Q: The target is a 4-vinyl reductase 4VR domain-containing protein from Candidatus Marsarchaeota group 2: MLELLVREIESDDAGRASRYMKGVAKRLARELLGKRATTVGVKEAADLLNNLGFHTSYSETDGEATITSANCILRRLALKHSTQVCSGLHTWLIEELTGKGSVKLERCMAYGDEVCVHTVPFPNRVAN

The starting binder is an antibody Fv, made of heavy chain (HC) and light chain (LC) variable domains: VH: QVQLVQSGAEVKKPGASVKLSCKASGYTFTSHTMHWVRQAPGQSLEWLGWIVPSTGGTQYSQKFQDRVTITRDTSARTSYMELSSLRSGDTAVYFCARAIKKGGRPAFDYWGKGTLVTVSS VL: DIQMTQSPDSLAVSLGERATINCKSSQSLYEEPFRKEFLAWYQQKPGQPPKVLIYWASTRYSGVPDRFSASGSGTDFTLTISSLQAADVAVYYCHQALQPPLTFGQGTKVEIK

A model of the two together, with the target as the first chain:
Amino acid sequence: MLELLVREIESDDAGRASRYMKGVAKRLARELLGKRATTVGVKEAADLLNNLGFHTSYSETDGEATITSANCILRRLALKHSTQVCSGLHTWLIEELTGKGSVKLERCMAYGDEVCVHTVPFPNRVAN
Amino acid sequence: QVQLVQSGAEVKKPGASVKLSCKASGYTFTSHTMHWVRQAPGQSLEWLGWIVPSTGGTQYSQKFQDRVTITRDTSARTSYMELSSLRSGDTAVYFCARAIKKGGRPAFDYWGKGTLVTVSS
Amino acid sequence: DIQMTQSPDSLAVSLGERATINCKSSQSLYEEPFRKEFLAWYQQKPGQPPKVLIYWASTRYSGVPDRFSASGSGTDFTLTISSLQAADVAVYYCHQALQPPLTFGQGTKVEIK
Repeated sequence: MLELLVREIESDDAGRASRYMKGVAKRLARELLGKRATTVGVKEAADLLNNLGFHTSYSETDGEATITSANCILRRLALKHSTQVCSGLHTWLIEELTGKGSVKLERCMAYGDEVCVHTVPFPNRVAN
Repeated sequence: QVQLVQSGAEVKKPGASVKLSCKASGYTFTSHTMHWVRQAPGQSLEWLGWIVPSTGGTQYSQKFQDRVTITRDTSARTSYMELSSLRSGDTAVYFCARAIKKGGRPAFDYWGKGTLVTVSS
Repeated sequence: DIQMTQSPDSLAVSLGERATINCKSSQSLYEEPFRKEFLAWYQQKPGQPPKVLIYWASTRYSGVPDRFSASGSGTDFTLTISSLQAADVAVYYCHQALQPPLTFGQGTKVEIK
């Protein structure tokens, strides 16, 4: 499934590849969410990614959540086609699973990091 | 104090192989990706590849993928680069370089002094 | 492969004057998930390895004098030395770290006029 979707993306120019990857992420997130009426929290998103084989772990510090992935199942395709397959699709998949638009990629194995690290800031809490 | 100490100059004939070493000190060896970069006389820099020392994972320039091998020995805090099937165009100074510890490894903050490899018939 | 082109190839500037070096990439160096431009600048003096000046297009590496500054986005980048000193005579390289093979510009030689 993922390899077939990546082949569709690679048939296009770099400018259009981002839009296709965001679309692929949206469709994949819907499959993973199944019949859930809403998106999931960041910890549950990490668990869903772990079930896909990302070998993810979850932590929280100082107003943000961190997802660390020790295996990027997209890495073989990213090395074959484009590093942005790994960095883009993985990041936008987390955004689609959580409904958060502020997911940031901090480290990526496709760029020589040991693991992939994403952060998701929590909204500040100023009310009870 | 971060240091990358490289092995000495080499003179090789075409068709031979060379294996260069780069010993790191002054930092946690496994926490920084190691790169290999060469510079032919009077020319720009040319990237050969990297190794992630904790895992041994590598990425090579497609141009060199059939001839280059990058390895490491974590206990010796040393990276090695081997280039096979040498030709006169491989005459260059070969650098090891440590990736900066920032997301995406966007630059090389410490470099070895380089090892001159001369390939002549 | 991402091609990196610098201009000019050489530059002669009087002491205390501004030196400006341009770098163009064949494709955007912006990586949206990182929200960073994956461009770096290096200084290299004869017989020495390169020394990093700038990463992420505009972030000065620790210990680099503030007369060095850099800007740019997408495919167009600039390194500026606001007041050239004798110690700044060197070759300067731009470098993309977005995609393997990691590539460098051809270099710009900066000399005192």

Which part of the target is in question?

A: The site spans a helical region including R75, T83, Q84, S87 and T91, a strand from K104 to R107, and a loop from C108 to E114. Structures and binding changes alike are computed predictions, not laboratory measurements. Numbering runs sequentially along each chain, rather than by an antibody scheme, and residues without HC or LC are the target's. The starting design, our first incumbent, cannot be placed reliably on the target.

Q: Is the variant with F to R at LC position 34, in CDR-L1, predicted to bind less or more avidly than the incumbent?

A: Less avidly, by the prediction. An aromatic ring gives way to a flexible, positive side chain, but neither design is docked firmly enough to say what either residue touches.

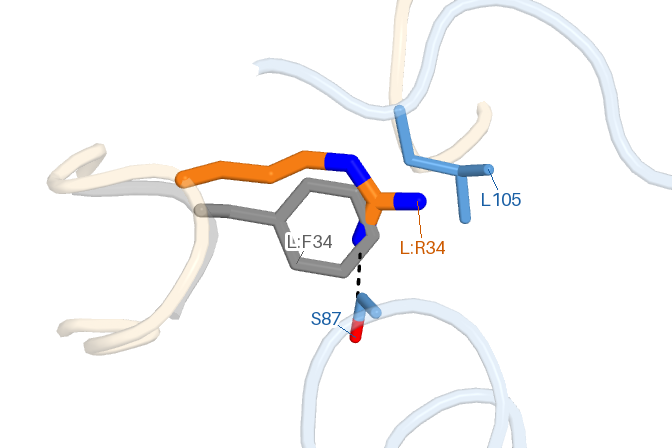
F to R at LC position 34, with the old binder laid onto the new pose, the old side chain gray, the new one orange, and target S87 and L105 blue. The close-ups each come from a single predicted structure, whose polar contacts are dashed; some don't hold up in repeat predictions, and the text doesn't count them.

Q: Is F to T at LC position 34 expected to hurt the interaction?

A: Yes, it is expected to hurt. Threonine is small, polar and branched, offering much less nonpolar surface than phenylalanine. The placement stays uncertain, so no particular contact can be blamed.

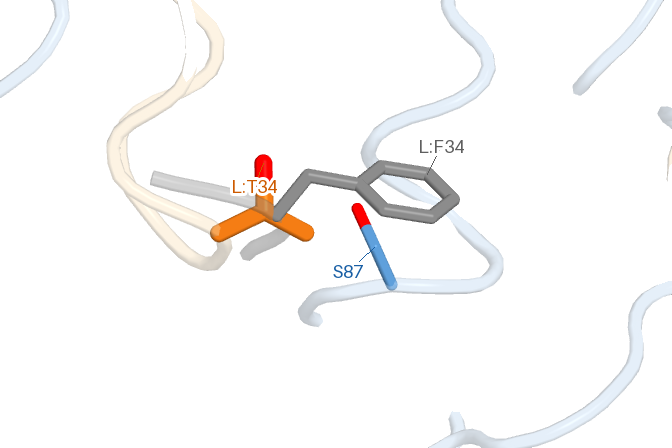
F to T at LC position 34, with target S87 and the old binder laid onto the new pose.

Q: What is the expected outcome of Q to Y at LC position 99, in CDR-L3?

A: Diminished binding is predicted. A slender amide becomes a bulky aromatic ring, and there are no dependable contacts to explain the loss.

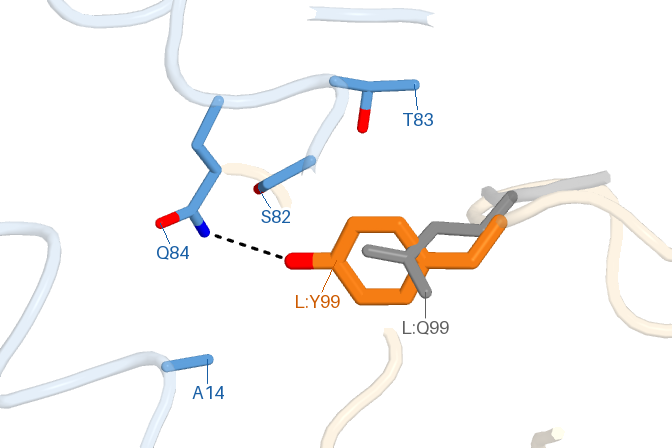
Q to Y at LC position 99, with target A14, S82, T83 and Q84.

Q: Could E to Q at LC position 32, in CDR-L1, weaken the modelled interaction?

A: Yes, it is predicted to weaken it. The replacement removes a negative charge while nearly preserving shape. That hints that the charge is useful, though the uncertain docking identifies no partner for it.

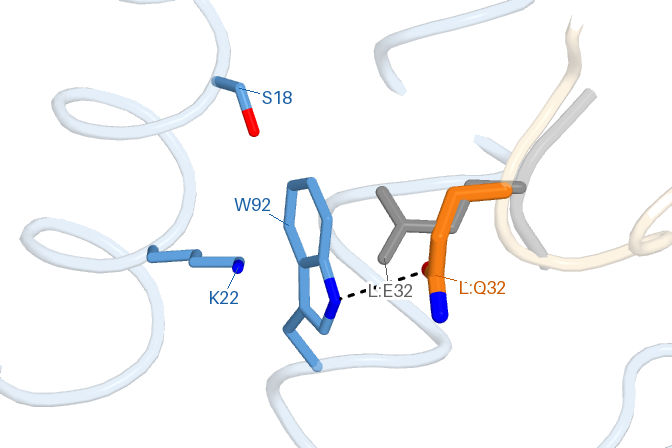
E to Q at LC position 32, with target S18, K22 and W92.

Q: Is R to G at LC position 35, in the same loop, predicted to make binding less or more avid?

A: The modelled binding is less avid. Glycine removes the positive side chain and frees the backbone. Either could matter, and the binder still has no settled position.

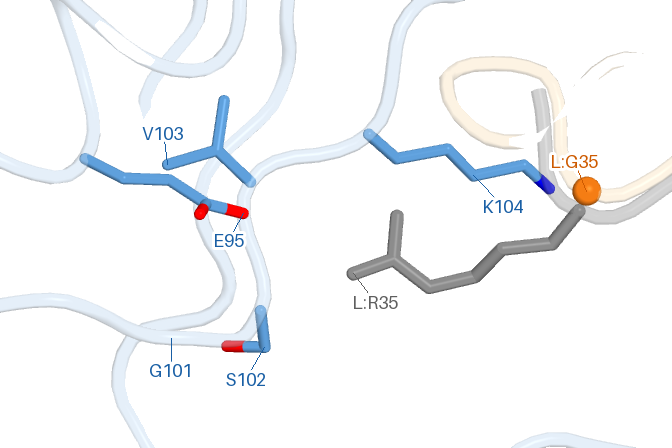
R to G at LC position 35, with target E95 and G101 through K104.

Q: Is F to Y at LC position 34 expected to hurt?

A: Yes, predicted binding falls. Tyrosine only adds a hydroxyl to the ring, so aromatic character alone seems insufficient here. The structure is too doubtful to show why.

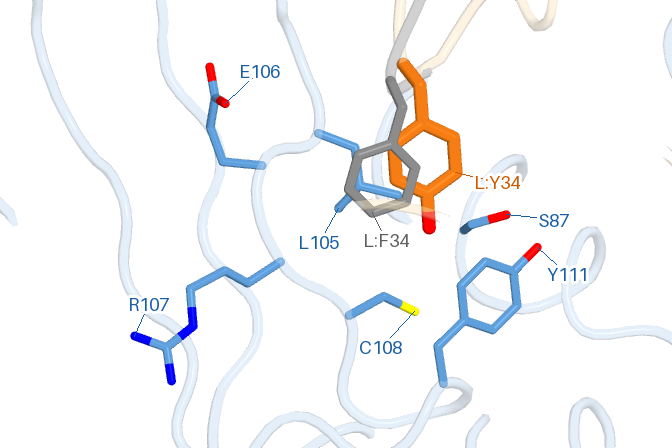
F to Y at LC position 34, with target S87, L105 through C108, and Y111.

Q: What is the expected outcome of E to K at LC position 32?

A: Weaker binding is expected, again without a trustworthy placement. Neutralizing and reversing this charge both lose ground, which is consistent with a preference for glutamate.

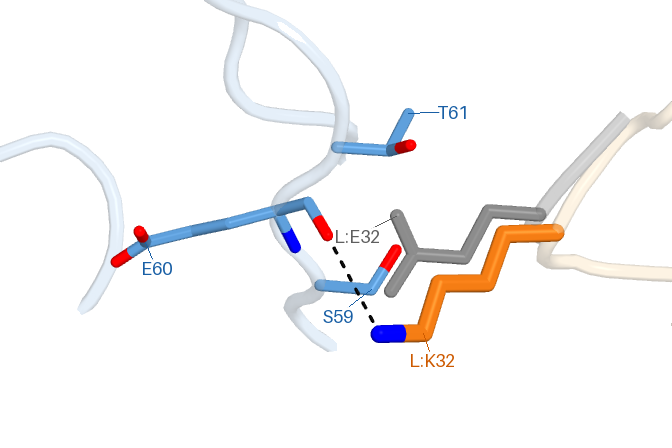
E to K at LC position 32, with target S59, E60 and T61 and the old binder laid onto the new pose.

Q: Could W to N at HC position 50, in CDR-H2, weaken the modelled interaction?

A: Yes, the computed interaction is weaker. Trading a broad indole ring for a small amide may cost packing, against the target or within the antibody, but the docking is too uncertain to tell.

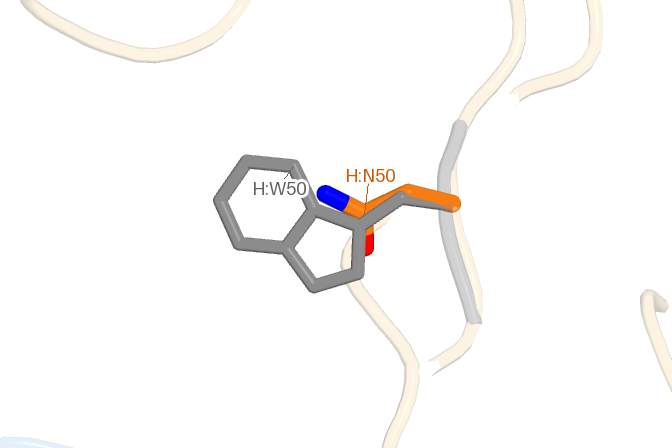
W to N at HC position 50, with the old binder laid onto the new pose and no target residue close enough to draw.

Q: Take T to D at HC position 33, in CDR-H1, together with Q to R at HC position 59, in CDR-H2. Is this variant predicted to bind less or more avidly?

A: Less avidly, as computed, so the starting design remains the incumbent. Both replacements put a charge at a neutral position. Their effects cannot be separated, and no reliable contacts emerge.

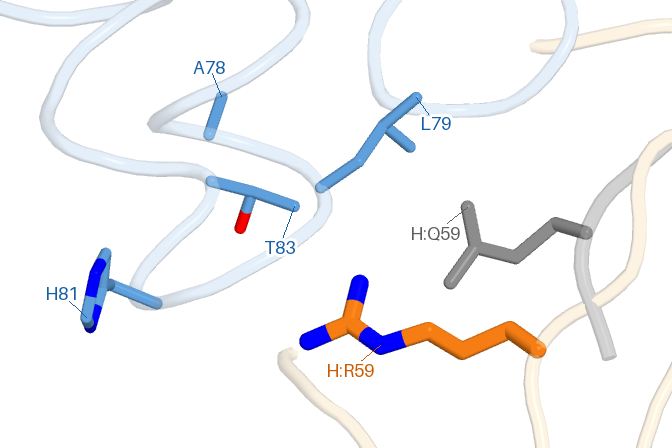
Q to R at HC position 59, with target A78, L79, H81 and T83.

Q: Is G to N at HC position 57, in CDR-H2, expected to hurt the interaction?

A: No, it is predicted to help, and this variant becomes the incumbent. The binder now takes a credible position, with HC N57 resting against R75. Asparagine supplies a side chain where there was none and restricts the backbone more than glycine does, and either effect may help seat the loop.

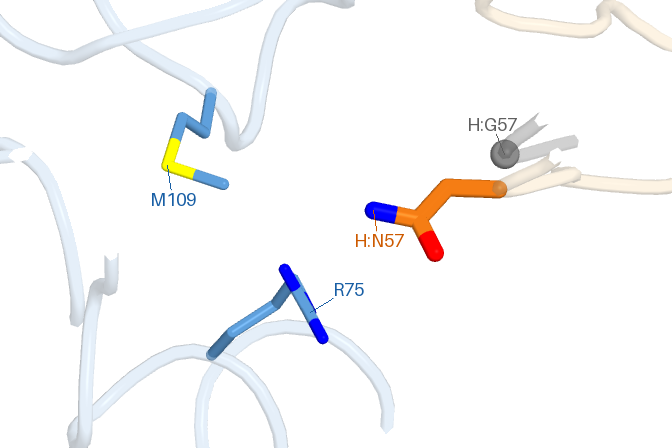
G to N at HC position 57, with target R75 and M109.

Q: What is the expected outcome of T to Y at HC position 30, in CDR-H1, with Y to S at LC position 30, in CDR-L1?

A: In the incumbent, HC T30 only grazes E114, and LC Y30 just brushes Q84. Predicted binding is greatly diminished, and the variant loses its reliable placement. Such faint contacts do not explain so large a drop. One or both original residues may support the shape of their loops.

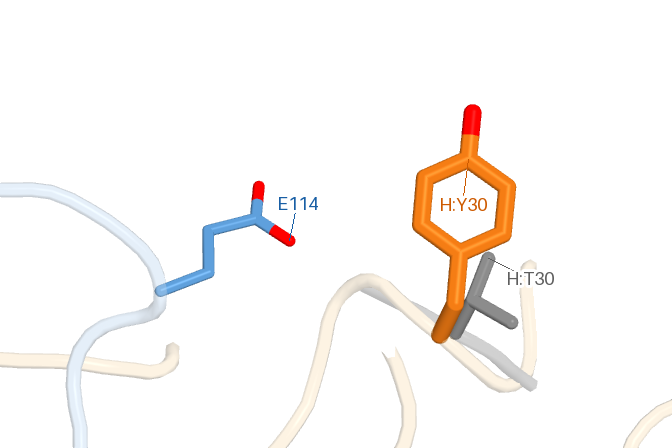
T to Y at HC position 30, with target E114 and the variant laid onto the earlier design's pose.

Q: Could W to Y at HC position 50, with G to R at HC position 103 in CDR-H3, weaken the modelled interaction?

A: HC W50 lies against A110, Y111 and G112, while HC G103 skims E106, R107 and D113. Weakening is unlikely; predicted binding stays similar, and the incumbent is kept.

The smaller HC Y50 retains only G112. HC R103 forms a salt bridge with E106 and a hydrogen bond to the L105 backbone, but also presses against the like-charged K104. Elsewhere, HC Q59 gains contact with L79, while the HC G104 backbone loses its hydrogen bond to D113 and LC L98 leaves Y111. The gains and losses plausibly cancel.

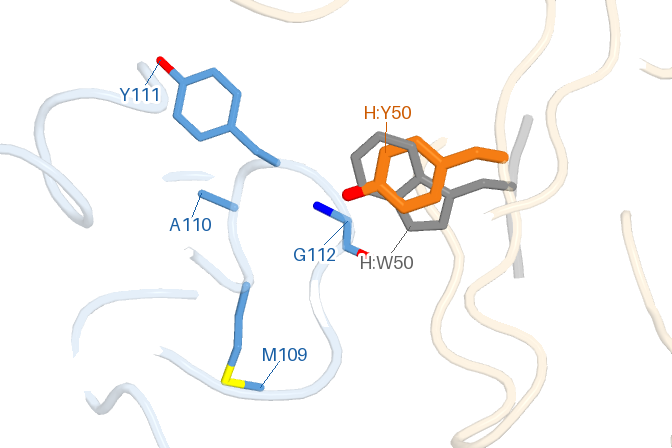
W to Y at HC position 50, with target M109, A110, Y111 and G112.

Q: Is the variant with F to W at LC position 34 predicted to bind less or more avidly?

A: LC F34 nestles among L105, E106, R107, C108 and Y111. The variant is predicted to bind less avidly, and its docking becomes uncertain. Arginine, threonine and tyrosine also fare worse here, albeit in the starting design. A reasonable inference is that this spot suits a nonpolar ring of just phenylalanine's size.

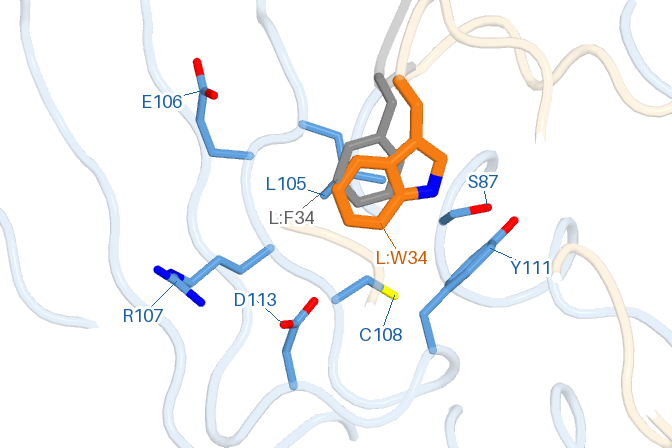
F to W at LC position 34, with target S87, L105 through C108, Y111 and D113.

Q: Is P to S at LC position 33, in CDR-L1, expected to hurt?

A: LC P33 sits against T91, W92 and L105, and its backbone hydrogen-bonds to that of L105. The replacement is actually predicted to help, so it joins HC N57 in the incumbent.

LC S33 keeps the backbone bond and the contacts with T91 and L105. It trades W92 for S87 and adds hydrogen bonds to T91 and the S87 backbone. Nearby, LC L98 gains contact with Q84, while LC E31 loses its hydrogen bond to that residue. The likely benefit is a small hydroxyl that pairs with polar groups on the helix, as proline's ring cannot.

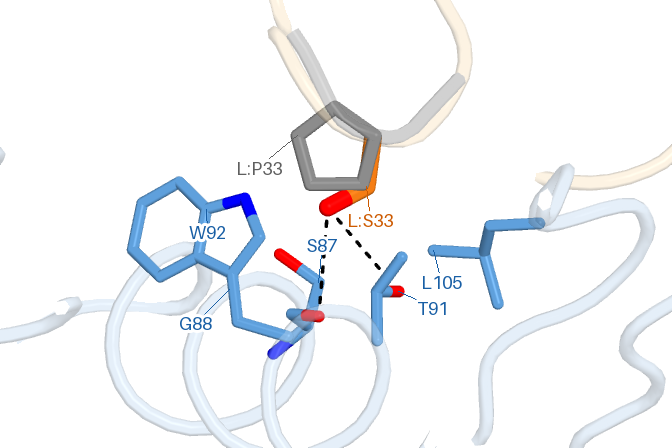
P to S at LC position 33, with target S87, G88, T91, W92 and L105.

Q: What is the expected outcome of T to S at HC position 33, with R to N at HC position 105 in CDR-H3?

A: HC T33 hydrogen-bonds to the G112 backbone. HC R105 lies along G112 and D113 and forms salt bridges with D113 and E114, but is close to the positive R107. Improved binding is predicted, and both replacements are carried forward.

HC S33 now scarcely reaches G112. HC N105 hydrogen-bonds to D113 and the backbones of Y111 and G112, and HC S54 gains a hydrogen bond to E114. A short, neutral amide may fit this loop better and avoid repulsion from R107, outweighing the lost salt bridges. Neither replacement can be credited alone, however.

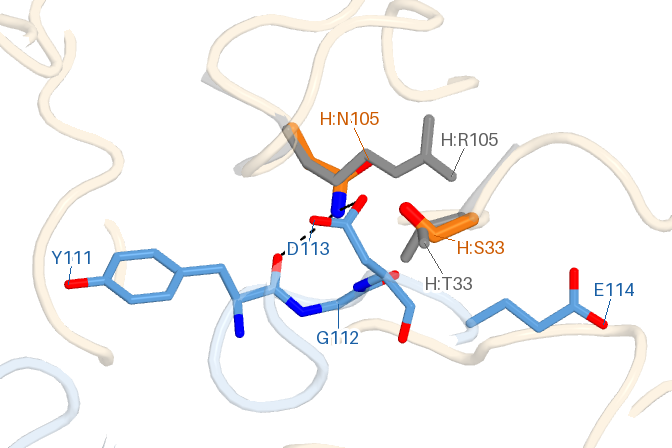
R to N at HC position 105 and T to S at HC position 33, with target Y111 through E114.

Q: Could E to A at LC position 31, in CDR-L1, weaken the modelled interaction?

A: LC E31 rests against Q84 and Y111 and hydrogen-bonds to S87 and Y111. Yes, the replacement is predicted to weaken binding, and it is dropped. LC A31 makes only glancing contact with Q84 and Y111, and LC Q99 loses a hydrogen bond to T83. Alanine probably lacks the reach and the acceptor atoms to link the target's helix and loop.

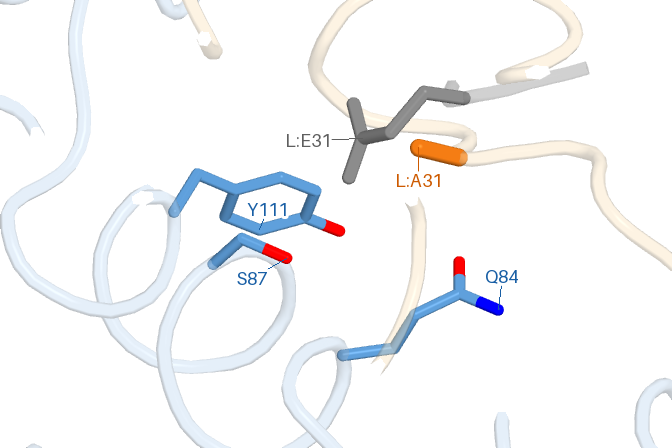
E to A at LC position 31, with target Q84, S87 and Y111.

Q: With S to T at HC position 33 and V to T at HC position 52, in CDR-H2, is predicted binding less or more avid?

A: HC S33 grazes G112, and HC V52 leans on G112 and E114. Predicted binding is less avid, so the incumbent stands.

Both threonines hydrogen-bond to the G112 backbone, HC T52 keeps valine's contacts, and LC R35 gains a salt bridge with E95. Yet hydrogen bonds vanish between the HC T58 backbone and R75, the HC G104 backbone and D113, and HC N105 and the G112 backbone. The new bonds may come at the expense of better ones, though the responsible replacement cannot be singled out.

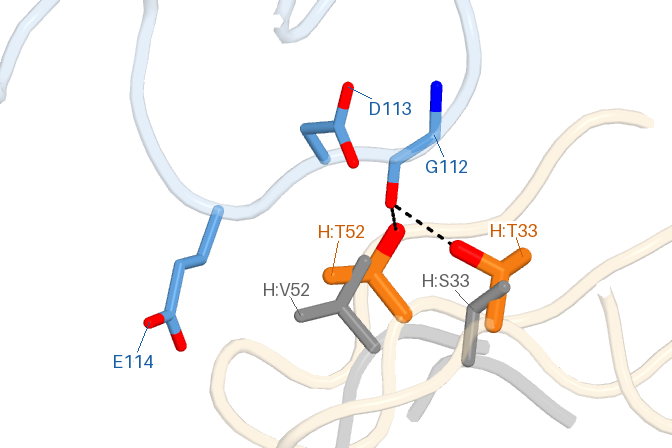
V to T at HC position 52 and S to T at HC position 33, with target G112, D113 and E114.

Q: Which design is best overall?

A: The one combining G to N at HC position 57, P to S at LC position 33, T to S at HC position 33 and R to N at HC position 105: VH: QVQLVQSGAEVKKPGASVKLSCKASGYTFTSHSMHWVRQAPGQSLEWLGWIVPSTGNTQYSQKFQDRVTITRDTSARTSYMELSSLRSGDTAVYFCARAIKKGGNPAFDYWGKGTLVTVSS VL: DIQMTQSPDSLAVSLGERATINCKSSQSLYEESFRKEFLAWYQQKPGQPPKVLIYWASTRYSGVPDRFSASGSGTDFTLTISSLQAADVAVYYCHQALQPPLTFGQGTKVEIK

It is predicted to bind far better than the start, with moderate confidence in the modelled interface.

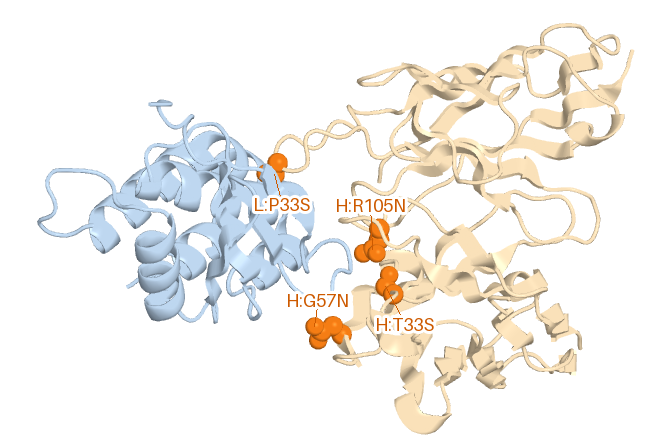
The final complex, with the target pale blue, the binder pale orange and the side chains that differ from the start as orange spheres.

Q: What does this target want from a binder?

A: The predictions favor a CDR-L1 that bridges helix, strand and loop. That means glutamate at LC 31 to reach S87 and Y111, a small hydroxyl at LC 33 for S87 and T91, and phenylalanine at LC 34 against the strand and Y111. In support, LC R35 bonds to the V103 backbone, LC F38 and LC L98 cover Y111, and LC Q99 and LC P100 meet T83.

On the heavy chain, they favor neutral hydrogen-bonding partners for the loop from Y111 to E114: HC N105, introduced alongside HC S33, and HC S54. The HC G104 backbone bonds to D113, while HC W50 and HC V52 lay nonpolar surface against G112. Asparagine is preferred to glycine at HC 57, although in the final model it is the neighboring HC T58 backbone that holds R75.

The predictions argue against resizing or adding polarity to LC F34, trimming LC E31 or LC R35, removing the charge of LC E32, or replacing HC T30 and LC Y30 together. They also caution against adding salt bridges or hydrogen bonds when these bring like charges together or displace existing contacts.